# Designing a nanobody against a bacterial ABM domain-containing protein

The target, an ABM domain-containing protein: MIVRIVCMSFDEAHIDTFLRLFDSYKEQIRSFDGCLHLELLQQESTPSVFFTYSHWRDEAALENYRQSELFRKVWGETKKYFNRQPQAWSLKRHHCLP

The starting nanobody, numbered sequentially along its chain: QVQLVESGGGLVQPGGSLRLSCAASGSISKIEDMGWYRQAPGEQRESVASMASRGDPLYADSVKGRFTISRDNAKNTVALQMNSLKPEDTAVYYCHADIVIGDGWGTYWGQGTQVTVSS

In silico complex, binder last:
Amino acid sequence: MIVRIVCMSFDEAHIDTFLRLFDSYKEQIRSFDGCLHLELLQQESTPSVFFTYSHWRDEAALENYRQSELFRKVWGETKKYFNRQPQAWSLKRHHCLP
Amino acid sequence: QVQLVESGGGLVQPGGSLRLSCAASGSISKIEDMGWYRQAPGEQRESVASMASRGDPLYADSVKGRFTISRDNAKNTVALQMNSLKPEDTAVYYCHADIVIGDGWGTYWGQGTQVTVSS
């Protein structure tokens, strides 16, 4: 299992546009083969910064998503609104406590 | 350092054709998505066509059947054949690419090439 975190930063004027965009695609992303978990997080101190937090079965599943038409549509629309380069991390989960 | 360089823009009459080309250069580990956006005066930048390293091209509805995107992974290039051009296709066309560099990645844009469709 891969934990994937993506950090995105927007101008304040684009926050609502991004939220509506994510809302329109969130179920399709969550239902994509190999997607085990999906959250959208907003930074408390800087509300124009958002994180996606997701779990993928393995690297192959994540790569299949990133190459998919779904990803290209969602990311293709989202990246127009970035005010700085996004960051992303693929992480191995060592512990998960109930 | 990554650079995207577009070429092939210009002035053409309605019904004409143009071919845009874009080459990516620099320290590149992998190009994931590569393609074209456009921006007309007073409008937001919009996706036109794109290709991932695998799979079918993706086109905006307004250009399907008229535009053809092609990609050469060996040369890190993407081209857009634009046929049956209309005045509403007038815009600055931007090459874009999602590129892996070492452990990082990012979204990169060219400086744009003007396409003008006018009688």
């Amino acid at each position: 299992m891969i934990v994937r975190i993506v950090c995105m930063s927007f101008d304040e004027a684009h926050i609502d546009t991004f939220l509506r965009l994510f809302d329109s695609y969130k179920e399709q992303i969550r239902s994509f083969d190999g997607c085990l978990h999906l959250e959208l997080l907003q930074q408390e101190s800087t509300p124009s910064v958002f994180f996606t937090y997701s779990h993928w079965r393995d690297e192959a599943a994540l790569e299949n998503y990133r190459q998919s038409e779904l990803f290209r549509k969602v990311w293709g629309e989202t990246k127009k609104y970035f005010n700085r380069q996004p960051q992303a991390w693929s992480l191995k989960r060592h512990h998960c406590l109930p | 350092q990554v650079q995207l360089v577009e070429s092939g823009g210009g002035l053409v009459q309605p019904g004409g054709s143009l071919r845009l080309s874009c080459a990516a250069s620099g320290s590149i580990s992998k190009i994931e998505d590569m393609g074209w956006y456009r921006q007309a005066p007073g409008e937001q930048r919009e996706s036109v066509a794109s290709m991932a390293s695998r799979g079918d091209p993706l086109y905006a509805d307004s250009v399907k059947g008229r535009f053809t995107i092609s990609r050469d992974n060996a040369k890190n290039t993407v081209a857009l054949q634009m046929n049956s051009l209309k005045p509403e296709d007038t815009a600055v066309y931007y090459c874009h690419a999602d590129i892996v560099i070492g452990d990082g990645w990012g979204t990169y844009w060219g400086q744009g090439t003007q396409v003008t469709v006018s009688s």

All structures here are computed, and every verdict on binding is a prediction drawn from a modelled interface rather than a measurement.

## The binder's CDR loops and the target surface

We begin with Ser53→Tyr in the binder's CDR2, and it is predicted to be harmless. Serine hydrogen-bonds to the target's Gln67, while tyrosine makes no steady contact, so those bonds appear dispensable. The starting design remains the parent sequence, the best so far, on which each new design is built.

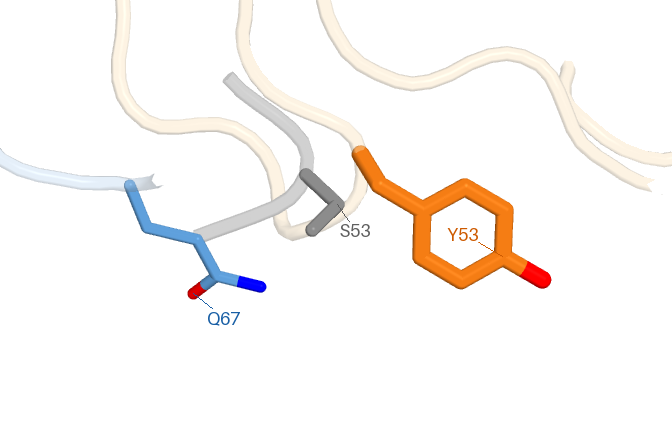
Ser53→Tyr beside the target's Gln67, with the old side chain in gray, the new one in orange and target residues in blue. Dashes in these pictures mark polar contacts in a single prediction; some don't hold up in repeat predictions, and the text doesn't count them.

Next comes Tyr108→Lys in CDR3, which is computed to be unfavorable. Either side chain only grazes the target's Gln85, but the neighboring binder residue Thr107 loses its backbone hydrogen bond to that glutamine. Perhaps tyrosine helps hold this stretch in place, and we keep it.

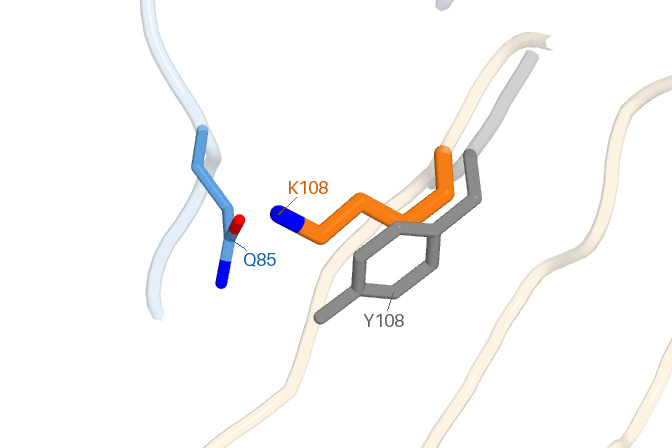
Tyr108→Lys beside the target's Gln85.

Now we combine Ser53→Thr, Arg54→His, Asp98→Ala and Thr107→Tyr, and get a large predicted loss. In the parent sequence, the first two positions contact the target's Gln67, with Arg54 also bonding to Asn64. Asp98 forms a salt bridge with the target's Lys79, and Thr107 rests against that lysine. The variant cannot be placed reliably on the target, and we cannot blame any one mutation.

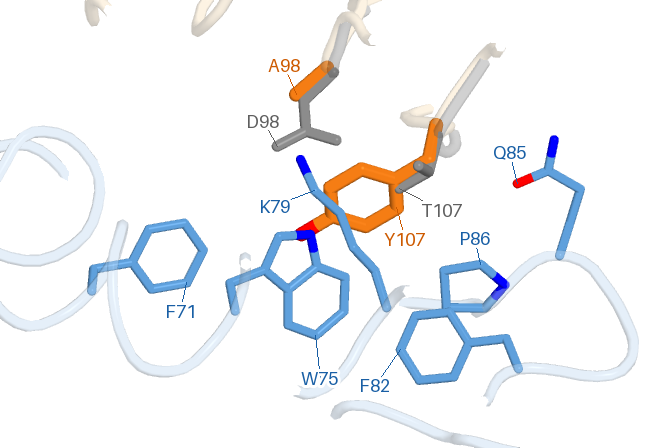
Thr107→Tyr and Asp98→Ala, overlaid on the earlier design's pose, near the target's Trp75, Lys79, Phe82 and Pro86.

Glu32→Asp, in CDR1, is computed to be neutral. The shorter acid keeps both the salt bridge to the target's Arg66 and the uneasy closeness to its negatively charged Glu63. Either length seems to serve, and glutamate stays.

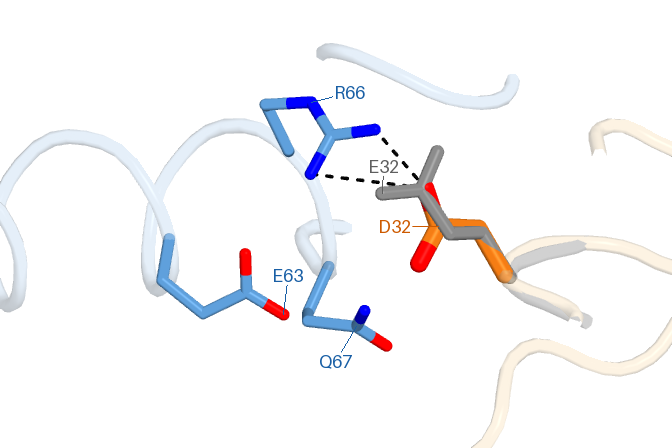
Glu32→Asp among the target's Glu63, Arg66 and Gln67.

A design carrying Ser50→Tyr, Ser53→Gly, Arg54→Lys and Gly106→Asp is far inferior by the score. Beforehand, Ser50 and Gly106 just brush the target's Arg72 and Gln85 respectively, while Ser53 and Arg54 supply hydrogen bonds. Afterwards, no dependable binding arrangement emerges. A tyrosine might crowd Arg72, but the mutations cannot be separated, and all are dropped.

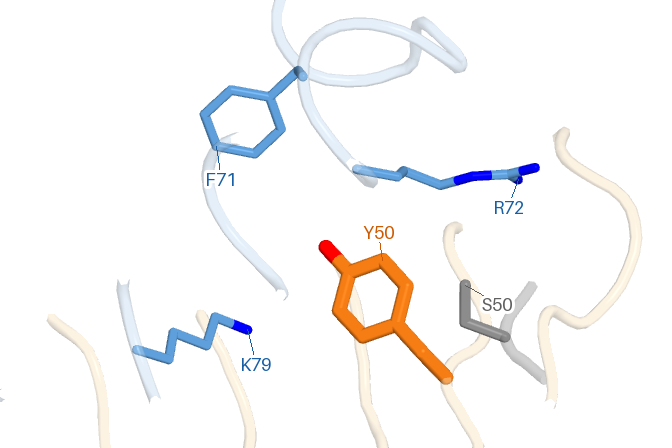
Ser50→Tyr near the target's Phe71, Arg72 and Lys79.

Asp98→Val, alone in CDR3, is predicted to be very harmful. Valine cannot replace the salt bridge to the target's Lys79, and the model no longer settles on a trustworthy complex. We infer that this lysine needs its acidic partner, which also fits the earlier design containing alanine here. Aspartate stays.

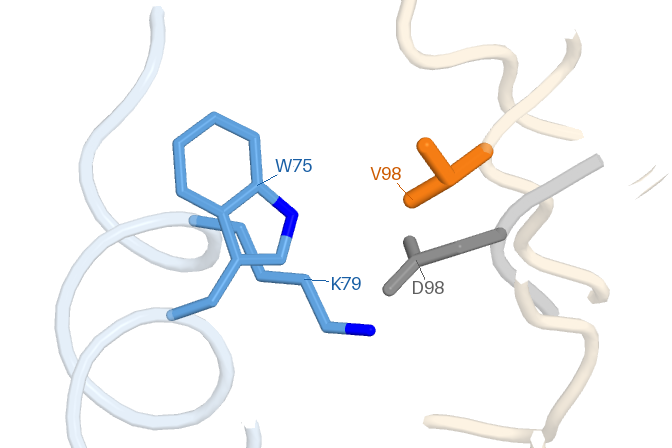
Asp98→Val beside the target's Trp75 and Lys79.

## CDR2 and the target's helical face

With Asp56→Met, the prediction is essentially unchanged. This binder position hydrogen-bonds to the target's Arg72 through its backbone, which methionine does equally well. That may be why the charge matters so little, and the parent sequence stands.

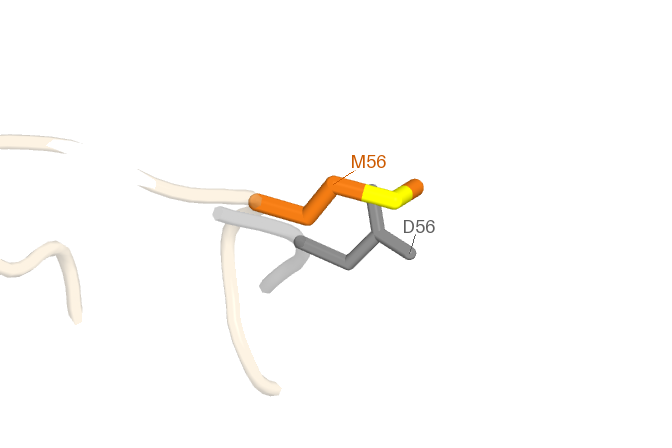
Asp56→Met, with no target residue near enough to be drawn.

Ala52→Gly brings a predicted gain. Alanine's methyl group lies against the target's Arg72, whereas glycine hardly reaches it. Meanwhile the binder's Ser50 gains a hydrogen bond to Arg72, and its Asp33 gives up a salt bridge to Lys79. Removing the methyl plausibly gives the arginine room to settle among polar partners. This design becomes the parent sequence.

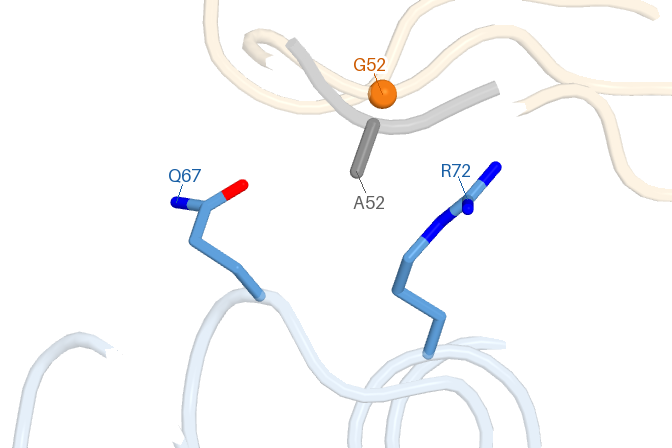
Ala52→Gly near the target's Gln67 and Arg72.

On this background, Ser53→Tyr scores about level. The hydrogen bond to the target's Gln67 gives way to a glancing contact, and the binder's Asp33 now leans on Arg72. We leave serine in place.

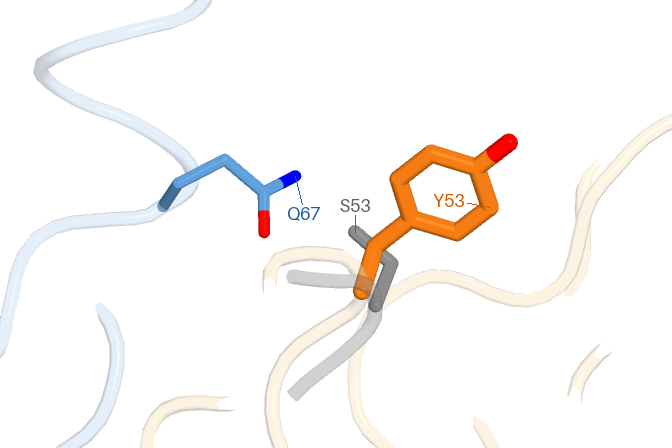
Ser53→Tyr next to the target's Gln67.

## Around the target's Lys79 and Arg72

Thr107→Val, in CDR3, is computed to be favorable. Valine has threonine's shape, with a methyl in place of the hydroxyl. It keeps the contact with the target's Lys79 and the backbone bond to Gln85, and adds packing against the loop residues Phe82 and Pro86. Elsewhere, the binder's Asp98 gains a hydrogen bond to Trp75, and its Gln44 one to Tyr81. This greasy patch probably prefers a nonpolar neighbor, and valine joins the parent sequence.

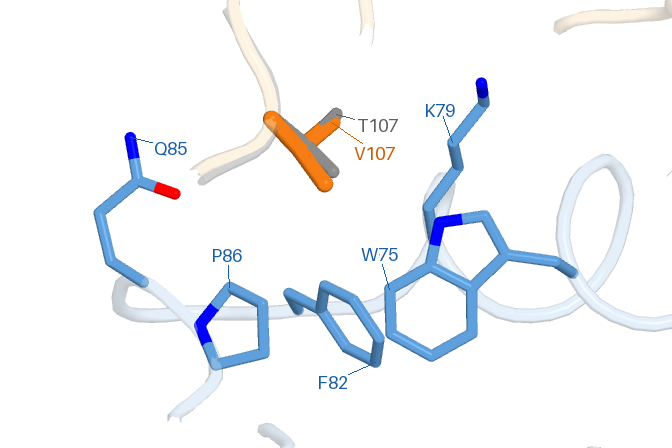
Thr107→Val among the target's Trp75, Lys79, Phe82, Gln85 and Pro86.

Back in CDR2, Leu58→Val gives a predicted loss. Leucine lies across the target's Glu69, Arg72 and Lys73, but the shorter valine reaches only Arg72. That arginine also loses its salt bridge with the binder's Asp33 and its hydrogen bonds with Ser50. Leucine seems to brace the whole arrangement, so it stays.

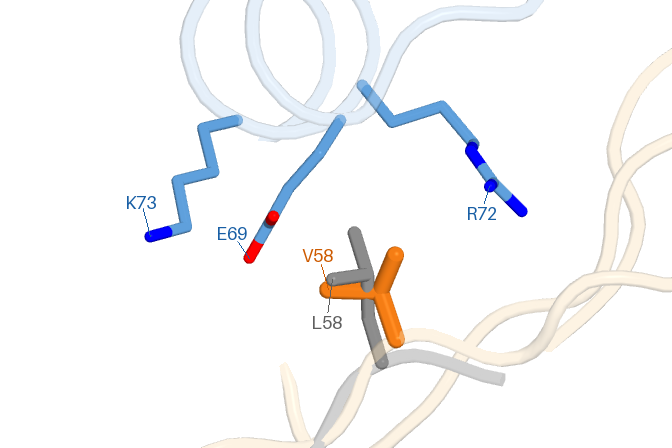
Leu58→Val against the target's Glu69, Arg72 and Lys73.

Together, Asp33→Glu, Gly52→Ala, Asp56→Glu and Tyr108→Gly are predicted to be harmful. Glu33 forms salt bridges with the target's Arg72 and now Lys79 too, Ala52 presses on Arg72 again, Glu56 keeps the backbone bond, and Gly108 lets go of Gln85. The binder's Asp103 picks up the target's Arg4, Trp89 and Ser90, but Leu58 slips off Lys73, and Trp105 off Pro86 and Ala88. Restoring alanine is a reasonable suspect, though nothing here isolates it. None of these mutations is retained.

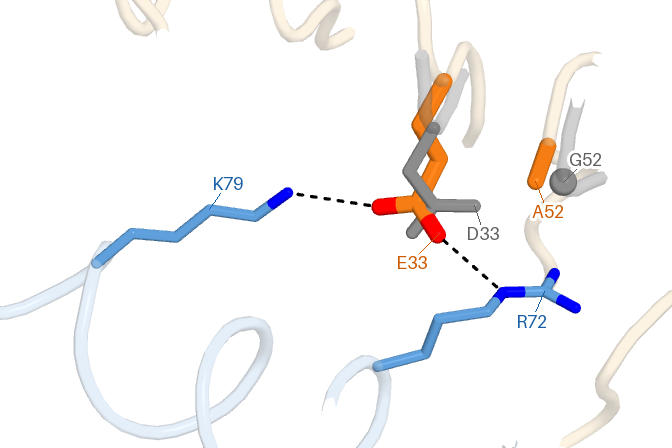
Asp33→Glu and Gly52→Ala near the target's Arg72 and Lys79.

Val107→Ile is computed to make no real difference. Isoleucine touches the same target residues, Lys79, Phe82 and Pro86, and preserves the backbone bond to Gln85. The extra carbon apparently adds little, so we continue with valine.

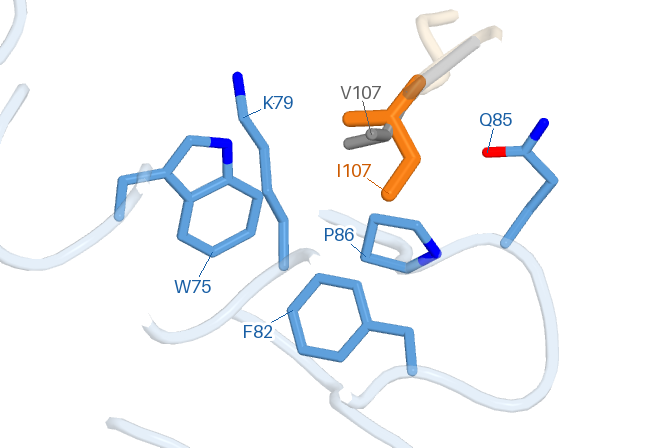
Val107→Ile among the target's Trp75, Lys79, Phe82, Gln85 and Pro86.

Asp33→Thr, in CDR1, is inferior by the score. Aspartate sits against the target's Arg72 and pairs with its charge, while the neutral threonine scarcely meets it. The binder's Ser50 loses its bonds to Arg72 as well, suggesting that the acid helps position the arginine. We keep aspartate.

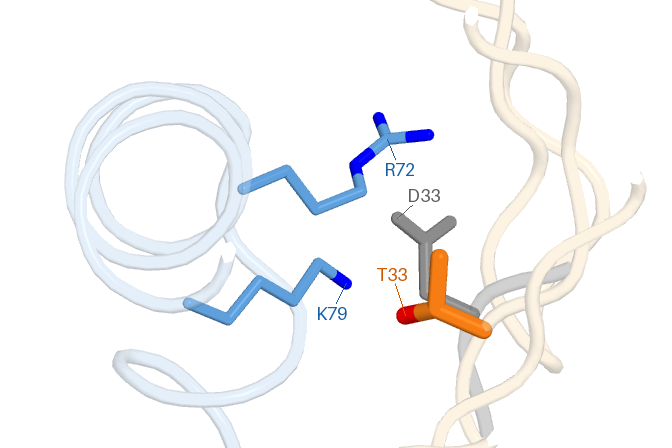
Asp33→Thr near the target's Arg72 and Lys79.

Ser53→Tyr, now with Val107 present, is predicted to be harmless. Tyrosine again trades the bond to the target's Gln67 for a faint touch. The binder's His96 stops packing against Lys79 and its Asp98 loses the bond to Trp75, without evident cost. The parent sequence is unchanged.

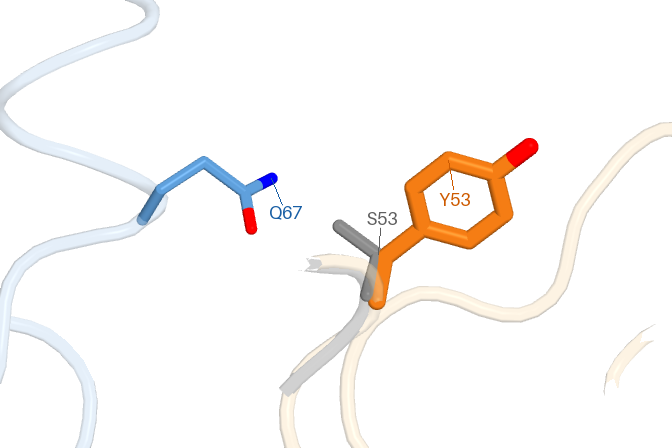
Ser53→Tyr and the target's Gln67.

For Leu58→Asp, we see a large predicted loss. The packing across the target's Glu69, Arg72 and Lys73 disappears, and a negative charge lands near Glu69. As with valine, Arg72 loses its bonds to the binder's Asp33 and Ser50. Repulsion on top of lost packing would explain the heavier penalty, and leucine remains.

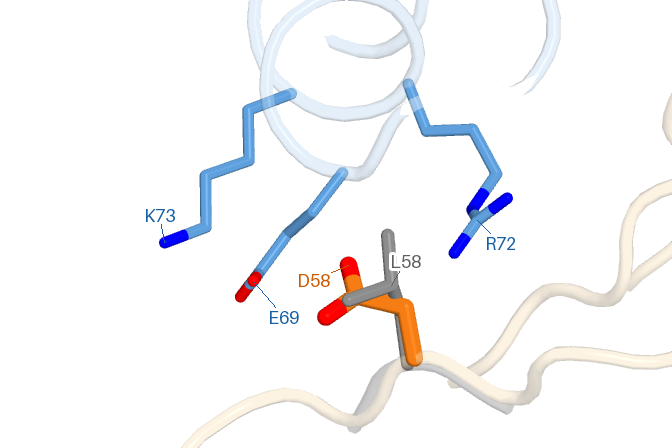
Leu58→Asp facing the target's Glu69, Arg72 and Lys73.

## CDR3 and the edges of the interface

The combination of Lys30→Arg, Ser53→Tyr, Ile101→Leu and Trp105→Phe is superior by the score. Arg30 keeps the salt bridge to the target's Glu63, though it comes close to the positive Arg66. Tyr53 gives up serine's bond to Gln67, and position 101 has no lasting contact before or after. Phe105 still lies on the target's Trp75 and Pro86 but no longer on Ala88. Elsewhere, the binder's Glu32 gains a hydrogen bond to Gln67, and its Asp98 packs against Lys79.

These mixed changes do not clearly explain the predicted gain. Tyr53 was neutral alone, and the other mutations are never tested singly. All four enter the parent sequence.

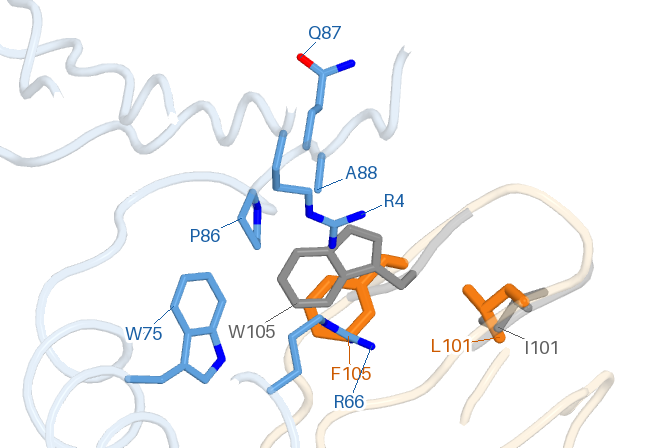
Trp105→Phe and Ile101→Leu, with target residues including Trp75, Pro86 and Ala88.

Ile99→Val, in CDR3, is computed to be neutral. Neither side chain makes a stable contact with the target, so trimming a carbon presumably goes unnoticed. Isoleucine stays.

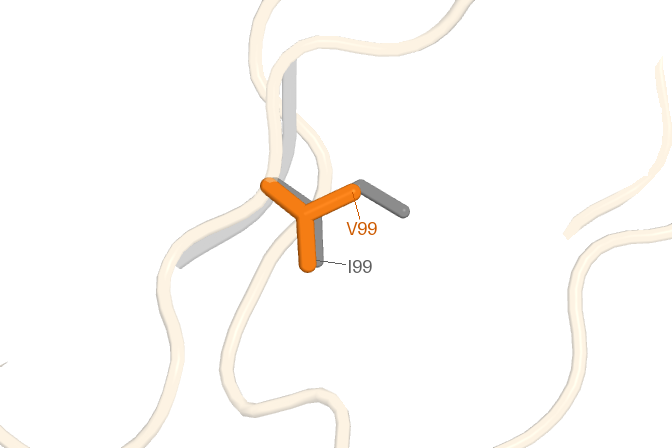
Ile99→Val, with no target residue within drawing range.

## The whole interface

The best design carries Lys30→Arg, Ala52→Gly, Ser53→Tyr, Ile101→Leu, Trp105→Phe and Thr107→Val. It is far superior to the start by the score, and its interface is modelled with confidence.

Its sequence: QVQLVESGGGLVQPGGSLRLSCAASGSISRIEDMGWYRQAPGEQRESVASMGYRGDPLYADSVKGRFTISRDNAKNTVALQMNSLKPEDTAVYYCHADIVLGDGFGVYWGQGTQVTVSS

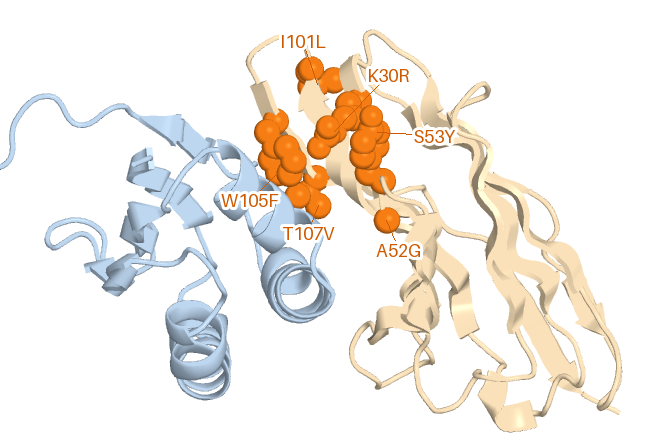
The final complex, with the target in pale blue, the binder in pale orange and side chains that differ from the start as orange spheres.

So what does this target want? The predictions favor building around its helical Arg72 and Lys79. For Arg72, the binder does best with an acid at 33, glycine at 52 to leave room for Ser50's hydrogen bonding, and leucine at 58, spanning Glu69 to Lys73. For Lys79, it needs the charge of Asp98. Beside that, the patch of Trp75, Phe82 and Pro86 favors valine or isoleucine at binder position 107, with an aromatic side chain at 105 in every design.

The binder's Tyr37, Arg45, His96 and Trp109 also contact the target's Gly76 to Lys80 stretch, although none is varied. Its Arg30, Glu32 and Arg54 provide polar contacts from Glu63 to Gln67, and positions 32, 53, 56 and 99 tolerate the single mutations tried.

The predictions argue against removing the acids at binder positions 33 and 98, against a shorter or negative side chain at 58, and against lysine at 108. They also favor keeping even a methyl group at 52 out of the way of the target's Arg72.